# An antibody Fv against a DUF3168 domain-containing protein

The binder covers a surface of strands, loops and a little helix on its target, a DUF3168 domain-containing protein. All structures here are predicted, and every binding verdict is computed from them rather than measured.

Target: MIDFLALAERMEEKGCGKCAKDIFVDTLPSDSSTGTVLRSSISGDKIDYELPGFMKATFRLIVRAANHAVGQEMLQKATDSLYIEQPTVVGNMNVRICRPITSPMVFPLSNGNLREFSVNMRIIYDEISSEEENNSISTTKIKRRKNGK

Starting design: VH: DVQLQESGPSLVKPSQTLSLTCSVTGDSVADHLWSWIRKFPGNRLEYMGYVYDEGFIYYNPSLKSRISITRDTSKNQYYLDLNSVTTEDTATYYCANDGLEYWGQGTLVTVSA VL: DIVLTQSPATLSVTPGNSVSLSCRASQSVDTQLHWYQQKSHESPRLLIKAASTLASGIPSRFSGSGSGTDFTLSINSVETEDFGMYFCQQSNKLPLTFGGGTKLEIK

This is the structural model for those sequences.
């Protein structure tokens, strides 16, 4: 499963704003809010038979903004912050690829002058195993998120 | 791949409610906004409205509150209801995703006595 | 509502020649202008998004240009499968609106 909180933290580290203030998972705080949202796709994580042991998934990167130029810039920054083409650890994921697979789409919302700027992202990753409790190797190297906890 | 398919009656009598279903596969109705469009005889296209997350709903003012667009995320479907139809509502009805990139096949609805 | 006026209404062309289709908006739509092809008994097919970006799977003989109020769809070396209706559509303001269409037919 995609570790969206870790992706949001990476966006913060790369200057896309602050988690829980400018960067959100799934939803914004209100229908008049601006910001950047990472949203899961229900099409789901797929096992890639060409790459056994890896998850191949899609997620949406969405910017809500009132100004067209600001929204485009925010989406570009967010996209760039999550662009990965070399193996990179992000939270509980070993990410091999993360990149846009669509050109940006802009849609006017019914709430005033807000617009949504969005792109679909492809991510290919394997999950970092939970530590075996009987295994001493877990004592020093693994401070990653637990699977399922 | 996203696929959309319209279903519903092909013939509706004046003053009744036109009700259509859009069934979606390859994406979730809960994830983004979903649109209805119709094409009149003579090739005129009209955007009818959308349903979206967080209570965002849009209806074209030309439909003057006769329209309702709703969704059922458990069935992965969304719906069009158009009240008090007249022969002027005879058209091919399409469902489409938020970018209007993927469209259903369209369903012709004839409003006739 | 933003009115999109397409011209010409009908365009007759010999396969192999190039054509340009015009779409004029009643007010600025910035670059939020899209082009669709629709053949008889088919759904609209997205060709160009945001004035100039080629949609996935669309042949490179299609291209788009323009911003603001004046937009052009160009088809270089028209092929027999290109005949049909072409619509522009704007997404800058609600309601989304469509042009009246240009019919591309064999001469």
């Amino acid at each position: 499963m995609i570790d969206f909180l870790a992706l949001a933290e990476r966006m913060e580290e790369k200057g896309c704003g602050k988690c829980a203030k400018d960067i959100f998972v799934d939803t914004l705080p209100s229908d008049s809010s601006t910001g950047t949202v990472l949203r899961s796709s229900i099409s789901g994580d797929k096992i890639d038979y060409e790459l056994p042991g890896f998850m191949k998934a899609t997620f949406r990167l969405i910017v809500r903004a009132a100004n067209h130029a600001v929204g485009q810039e925010m989406l570009q920054k967010a996209t760039d912050s999550l662009y990965i083409e070399q193996p990179t650890v992000v939270g509980n994921m070993n990410v091999r690829i993360c990149r846009p697979i669509t050109s940006p789409m802009v849609f006017p919302l019914s709430n005033g002058n807000l617009r949504e700027f969005s792109v679909n992202m492809r991510i290919i990753y394997d999950e970092i195993s939970s530590e075996e409790e009987n295994n001493s190797i877990s004592t020093t190297k693994i401070k990653r998120r637990k699977n399922g906890k | 791949d996203v696929q959309l398919q319209e279903s519903g009656p092909s013939l509706v009598k004046p003053s009744q409610t036109l009700s259509l279903t859009c069934s979606v596969t390859g994406d979730s109705v809960a994830d983004h906004l979903w649109s209805w469009i119709r094409k009149f005889p003579g090739n005129r296209l009209e955007y009818m409205g959308y349903v979206y997350d967080e209570g965002f709903i849009y209806y074209n003012p030309s439909l003057k509150s006769r329209i309702s667009i709703t969704r059922d995320t458990s069935k992965n479907q969304y719906y069009l209801d158009l009240n008090s139809v007249t022969t002027e509502d005879t058209a091919t009805y399409y469902c489409a995703n938020d970018g209007l990139e993927y469209w259903g096949q369209g369903t012709l609805v004839t409003v006739s006595a | 509502d933003i009115v999109l006026t397409q011209s010409p209404a009908t365009l007759s062309v010999t396969p192999g020649n190039s054509v340009s289709l015009s779409c004029r908006a009643s007010q600025s739509v910035d670059t939020q202008l899209h082009w669709y092809q629709q053949k008889s008994h088919e759904s609209p097919r997205l060709l160009i998004k945001a004035a100039s970006t080629l949609a996935s799977g669309i042949p490179s003989r299609f291209s788009g240009s323009g911003s603001g109020t004046d937009f052009t769809l160009s088809i270089n070396s028209v092929e027999t499968e290109d005949f049909g209706m072409y619509f522009c559509q704007q997404s800058n303001k609600l309601p989304l609106t469509f042009g009246g269409g240009t019919k591309l037919e064999i001469k």

Numbering is sequential along each chain. H: and L: mark the binder's heavy and light chains; unprefixed residues are the target's.

## The stretch from V106 to S110

Problem 1. Would S to W at position L:91 be predicted to bind less well than the starting design?

Solution. Yes, less well. The serine only grazes V106, P108 and R115. Tryptophan yields no reliable pose, perhaps because its rigid ring fits poorly here.

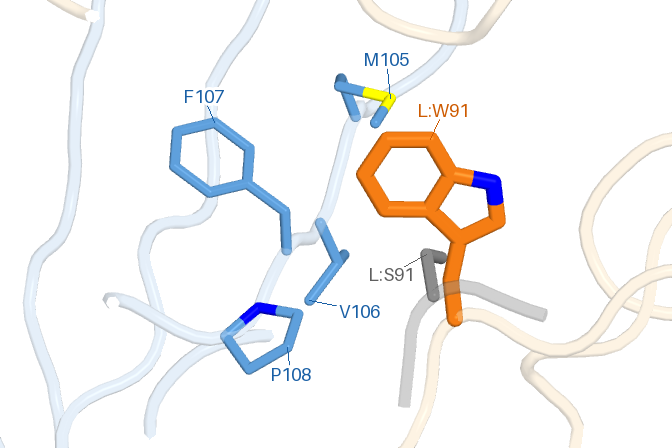
S to W at position L:91 beside V106, F107 and P108, with the old side chain gray, the new orange and the target blue. Only one of the repeated predictions is pictured each time, with dashes for its possible hydrogen bonds; only those that persist from model to model count as bonds in the text.

Problem 2. How do S to G at position H:28 and Y to L at position H:50 fare in prediction?

Solution. Far worse. H:S28 rests against I42, while H:Y50 packs against F107 and hydrogen-bonds to S110. The variant cannot be placed confidently, and this step cannot apportion the blame.

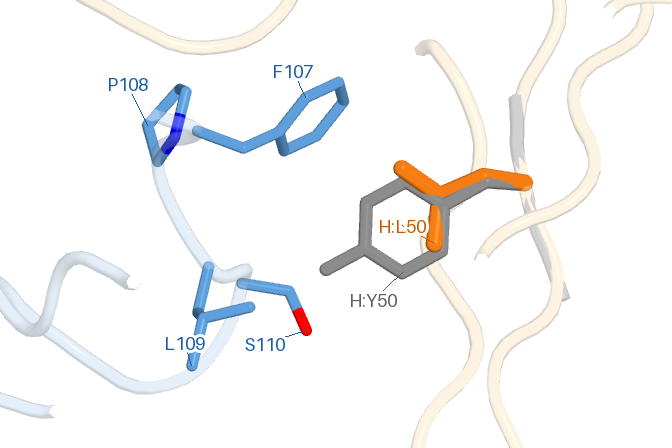
Y to L at position H:50 near F107 and S110, overlaid on the earlier pose.

Problem 3. Categorise the expected effect of D to W at position H:27, S to P at position H:28 and L to K at position L:94.

Solution. Strongly affinity-reducing. H:D27 brushes S41, H:S28 meets I42, and L:L94 lies against P108, L109 and S110. The new pose is uncertain. Charge on that largely nonpolar patch may hurt, but so may either heavy-chain substitution.

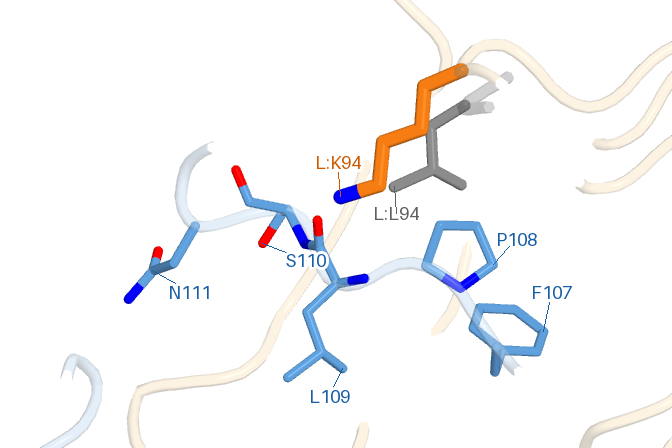
L to K at position L:94 near P108, L109 and S110, overlaid on the earlier pose.

Problem 4. Is predicted binding enhanced by S to E at position L:91?

Solution. No, greatly diminished, with no trustworthy pose. A carboxylate may be poorly accommodated beside nonpolar V106 and P108, which serine scarcely touches.

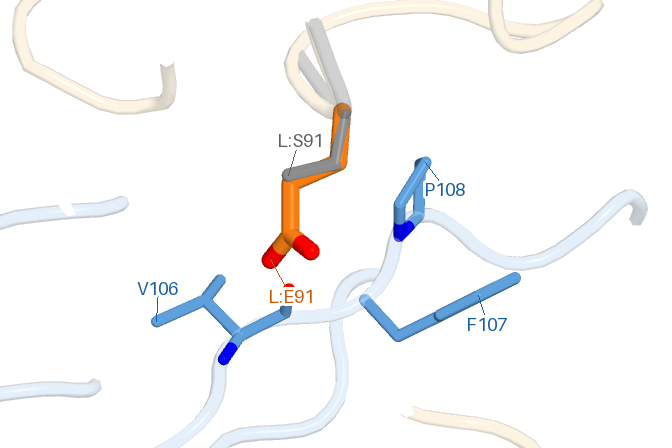
S to E at position L:91 near V106, F107 and P108, overlaid on the earlier pose.

## The heavy chain at I42 and F107

Problem 5. Would S to D at position H:28 with L to E at position H:33 weaken predicted binding?

Solution. Yes, greatly. The original residues sit against I42 and F107 respectively, and no dependable pose remains. Both acids would face hydrophobic partners, and H:E33 might also repel E116.

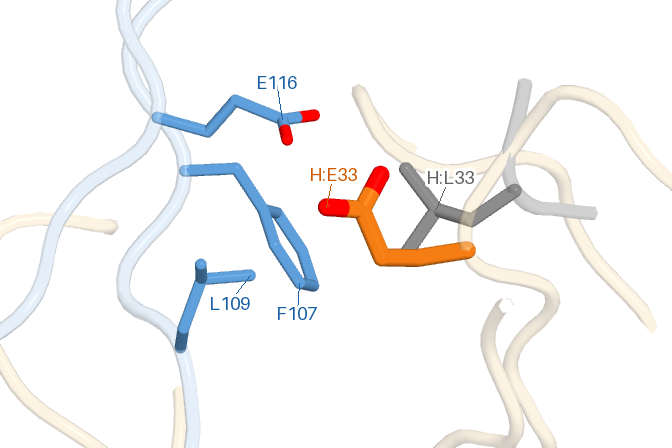
L to E at position H:33 beside F107, L109 and E116.

Problem 6. How do D to P at position H:31 and Y to R at position H:50 fare in the model?

Solution. Far worse, without a convincing pose. H:D31 hydrogen-bonds to R39 through its own backbone, and to the backbone of I42. Proline could distort this loop, while arginine removes the aromatic ring against F107.

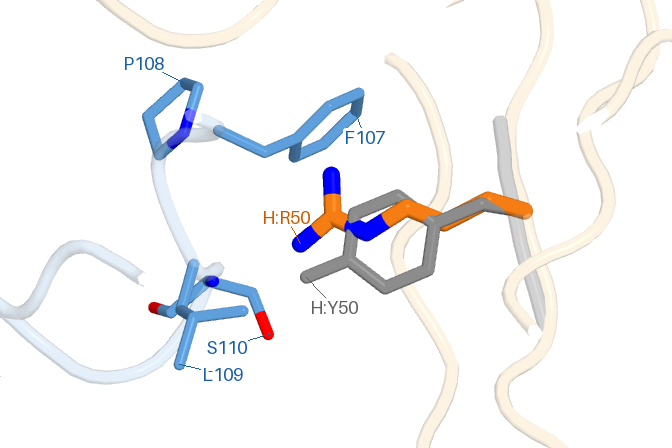
Y to R at position H:50 near F107 and S110, overlaid on the earlier pose.

Problem 7. Categorise the predicted effect of Y to L at position H:50 alone.

Solution. Strongly affinity-reducing, again with no settled pose, so this substitution could suffice to explain step 2. Leucine has no hydroxyl for S110 and probably cannot match the ring's fit against F107.

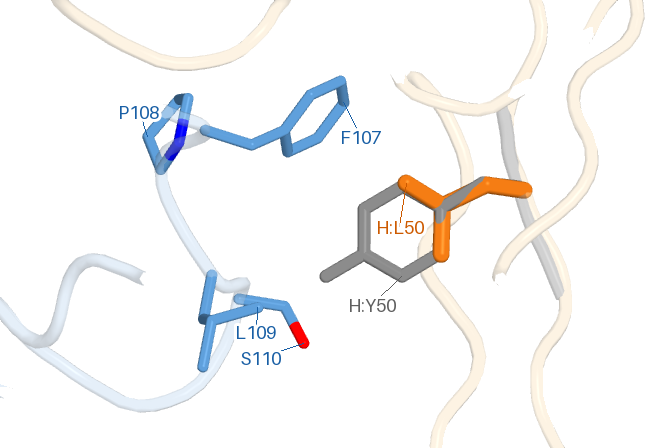
Y to L at position H:50 near F107 and S110, overlaid on the earlier pose.

## F107 and the surrounding charges

Problem 8. Is predicted binding enhanced by Q to E at position L:32 with S to R at position L:91?

Solution. Yes, enhanced, and both carry forward. L:E32 keeps glutamine's contact with V106 but leaves H68. L:R91 reaches F107, and elsewhere H:D53 gains a salt bridge to R64. Flexible, positive arginine may suit this aromatic neighbour better than tryptophan or glutamate does, though neither substitution is tested alone.

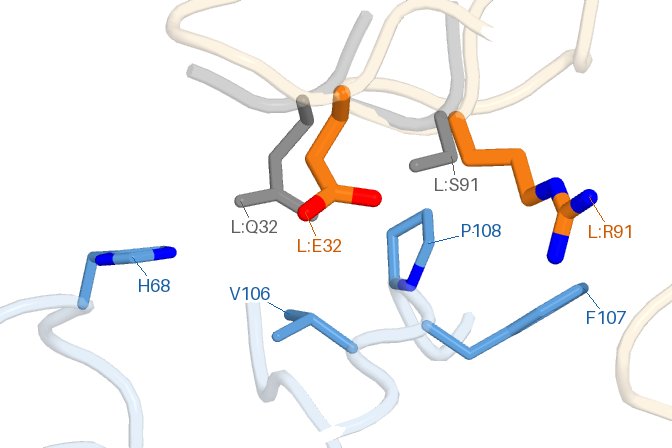
S to R at position L:91 and Q to E at position L:32 beside H68, V106 and F107.

Problem 9. Would L to R at position H:33 be expected to bind less well than the best design so far?

Solution. Yes, less well. Arginine retains leucine's packing against F107 and adds a salt bridge to E116, while L:R91 gains a hydrogen bond to the V106 backbone. However, H:D31 loses R39, and H:Y50 loses its bond to the S110 backbone. The contacts alone do not explain the net loss.

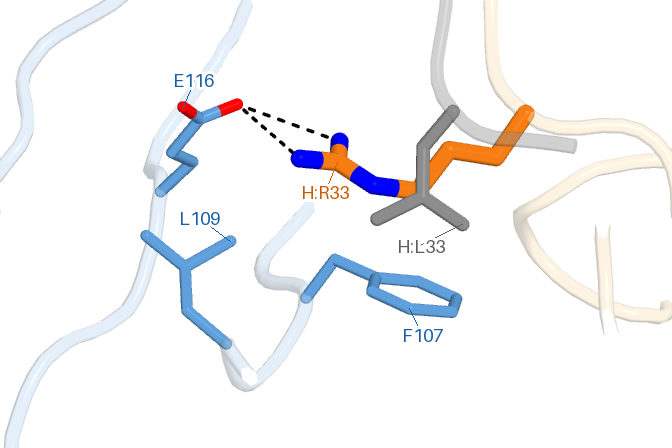
L to R at position H:33 beside F107, L109 and E116.

Problem 10. How do H to N at position H:32, D to E at position H:98 and N to E at position L:92 fare in prediction?

Solution. Better, and all three are kept. H:N32 preserves the hydrogen bond to R60 but loses the packing. The longer H:E98 retains the R60 salt bridge and M105 contact and reaches F107, although it approaches the like-charged E116. L:E92 turns a hydrogen bond with R115 into a salt bridge and also bonds to H68. H:D53 loses R64. Better reach and charge pairing plausibly help, but no substitution is isolated.

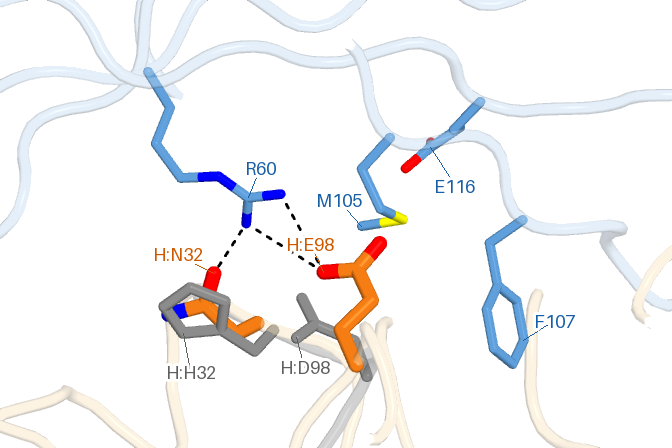
D to E at position H:98 and H to N at position H:32 beside R60, M105, F107 and E116.

Problem 11. Categorise the expected effect of D to K at position H:27 with L to N at position L:94.

Solution. Strongly affinity-reducing, with the pose unresolved. H:D27 has no lasting target contact, so suspicion falls on losing leucine's nonpolar fit against P108 and L109. As in step 3, however, position H:27 changes too.

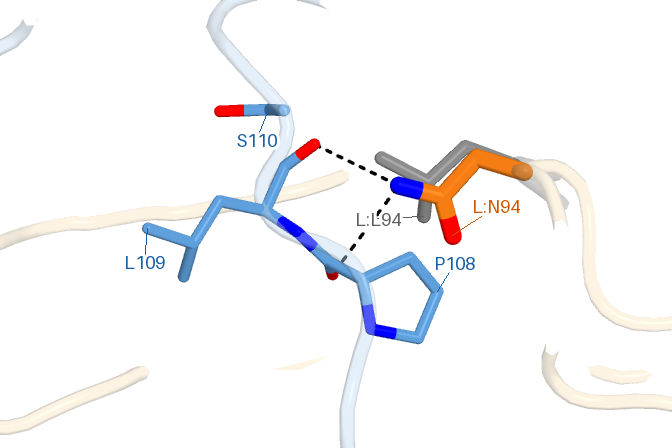
L to N at position L:94 beside P108, L109 and S110.

Problem 12. Is predicted binding enhanced by L to R at position H:33 in the best design so far?

Solution. Yes, enhanced, and it is retained. Arginine again keeps F107 and pairs with E116. H:D31 trades its bond to R39 for bonds to S41 and the I42 backbone, H:N32 settles against R60, and H:Y50 stops bonding to S110. Unlike in step 9, H:E98 now lies near E116, so the added positive charge may ease their repulsion.

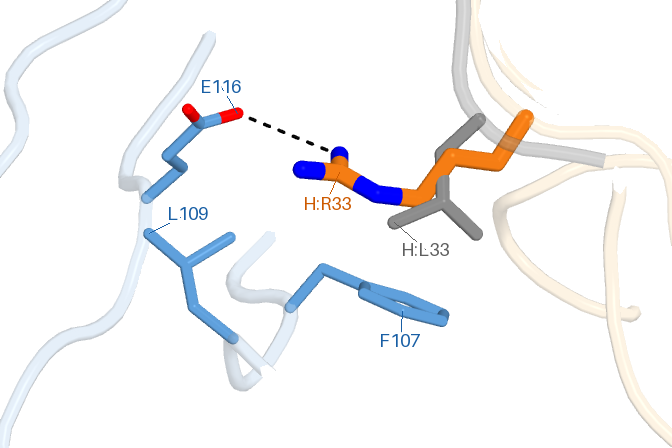
L to R at position H:33 beside F107, L109 and E116.

## From R39 across to P108

Problem 13. Would D to E at position H:53, E to S at position H:54 and E to D at position L:32 weaken predicted binding?

Solution. Yes, greatly. H:E53 keeps the R39 salt bridge and adds R60, while position H:54 goes from grazing T27 to grazing R39. The shorter L:D32 loses its packing against V106. Elsewhere, H:A30 meets I42, but H:R33 nears the like-charged R60 and L:K93 loses its bond to the G112 backbone. These costs apparently outweigh the gains.

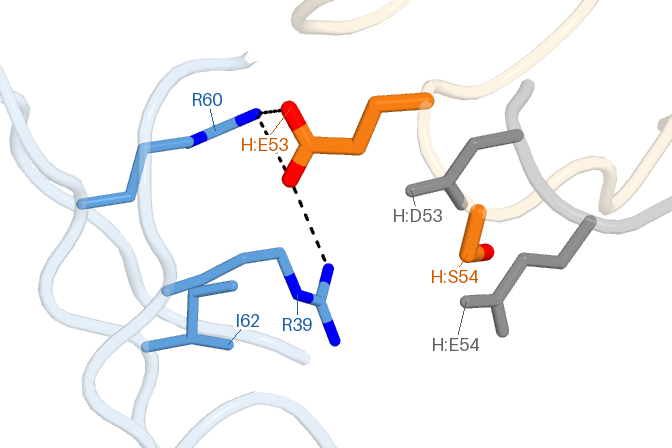
D to E at position H:53 and E to S at position H:54 near R39 and R60, with the old binder overlaid on the new pose.

Problem 14. How do E to Y at position H:98 and K to Y at position L:49 fare in the model?

Solution. Far worse, with no credible pose. Tyrosine cannot reproduce the H:E98 salt bridge to R60, and replacing the framework lysine may break its hydrogen bond to S103. Either could matter.

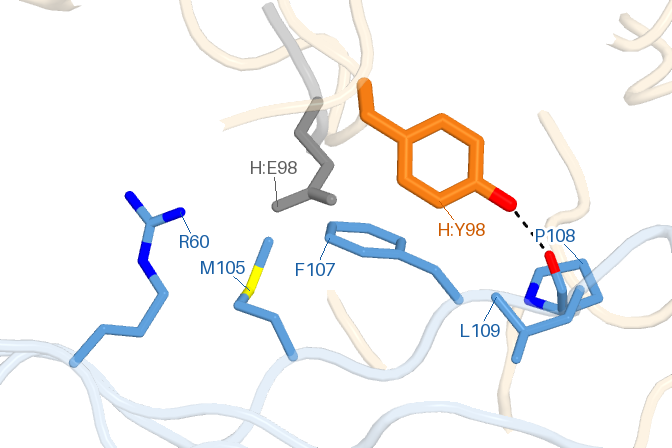
E to Y at position H:98 beside R60, M105 and F107.

Problem 15. Categorise the predicted effect of L to W at position L:96.

Solution. Strongly affinity-reducing. Tryptophan contacts F107 and P108 as leucine does, but H:Y50 loses F107, L:L94 loses L109 and L:K93 loses G112. The larger ring probably crowds its neighbours off the target.

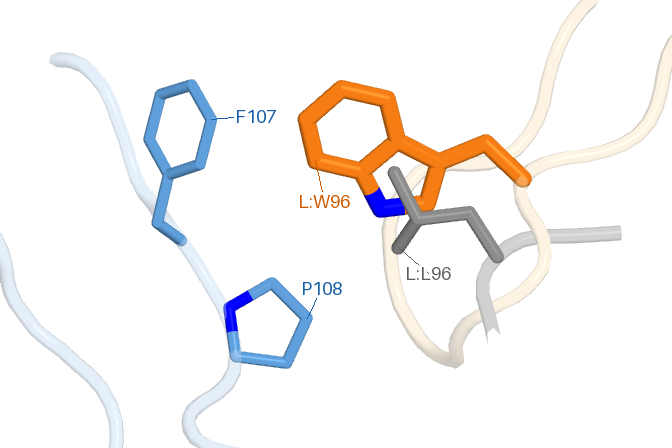
L to W at position L:96 beside F107 and P108.

## What this target wants

The best design comes from step 12 and carries H:N32, H:R33, H:E98, L:E32, L:R91 and L:E92. It has a confidently modelled interface and is predicted to bind far better than the start.

Final design: VH: DVQLQESGPSLVKPSQTLSLTCSVTGDSVADNRWSWIRKFPGNRLEYMGYVYDEGFIYYNPSLKSRISITRDTSKNQYYLDLNSVTTEDTATYYCANEGLEYWGQGTLVTVSA VL: DIVLTQSPATLSVTPGNSVSLSCRASQSVDTELHWYQQKSHESPRLLIKAASTLASGIPSRFSGSGSGTDFTLSINSVETEDFGMYFCQQREKLPLTFGGGTKLEIK

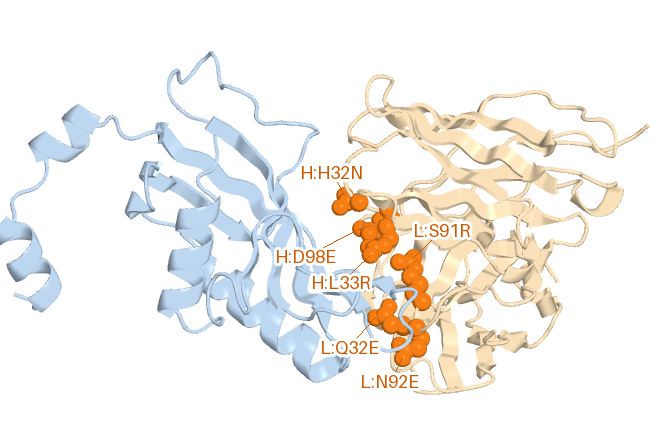
The final complex, with the target pale blue, the binder pale orange and the changed side chains as orange spheres.

The predictions favor close packing around F107 and P108: tyrosine at H:50, leucine at L:96 and probably leucine at L:94. Around this centre they favor complementary charges, with acids at H:53, H:98 and L:92 facing R39, R60 and R115. Arginine at H:33 pairs with E116, but helps only after the substitutions of step 10. L:E32, against V106, and L:R91 are supported as a pair. H:D31, H:N32, L:K49 and L:K93 supply hydrogen bonds.

The predictions disfavor tryptophan at L:91 or L:96, glutamate at L:91 and leucine at H:50. On the weaker evidence of combined substitutions, they also argue against polar residues at L:94 and against removing the acid at H:98.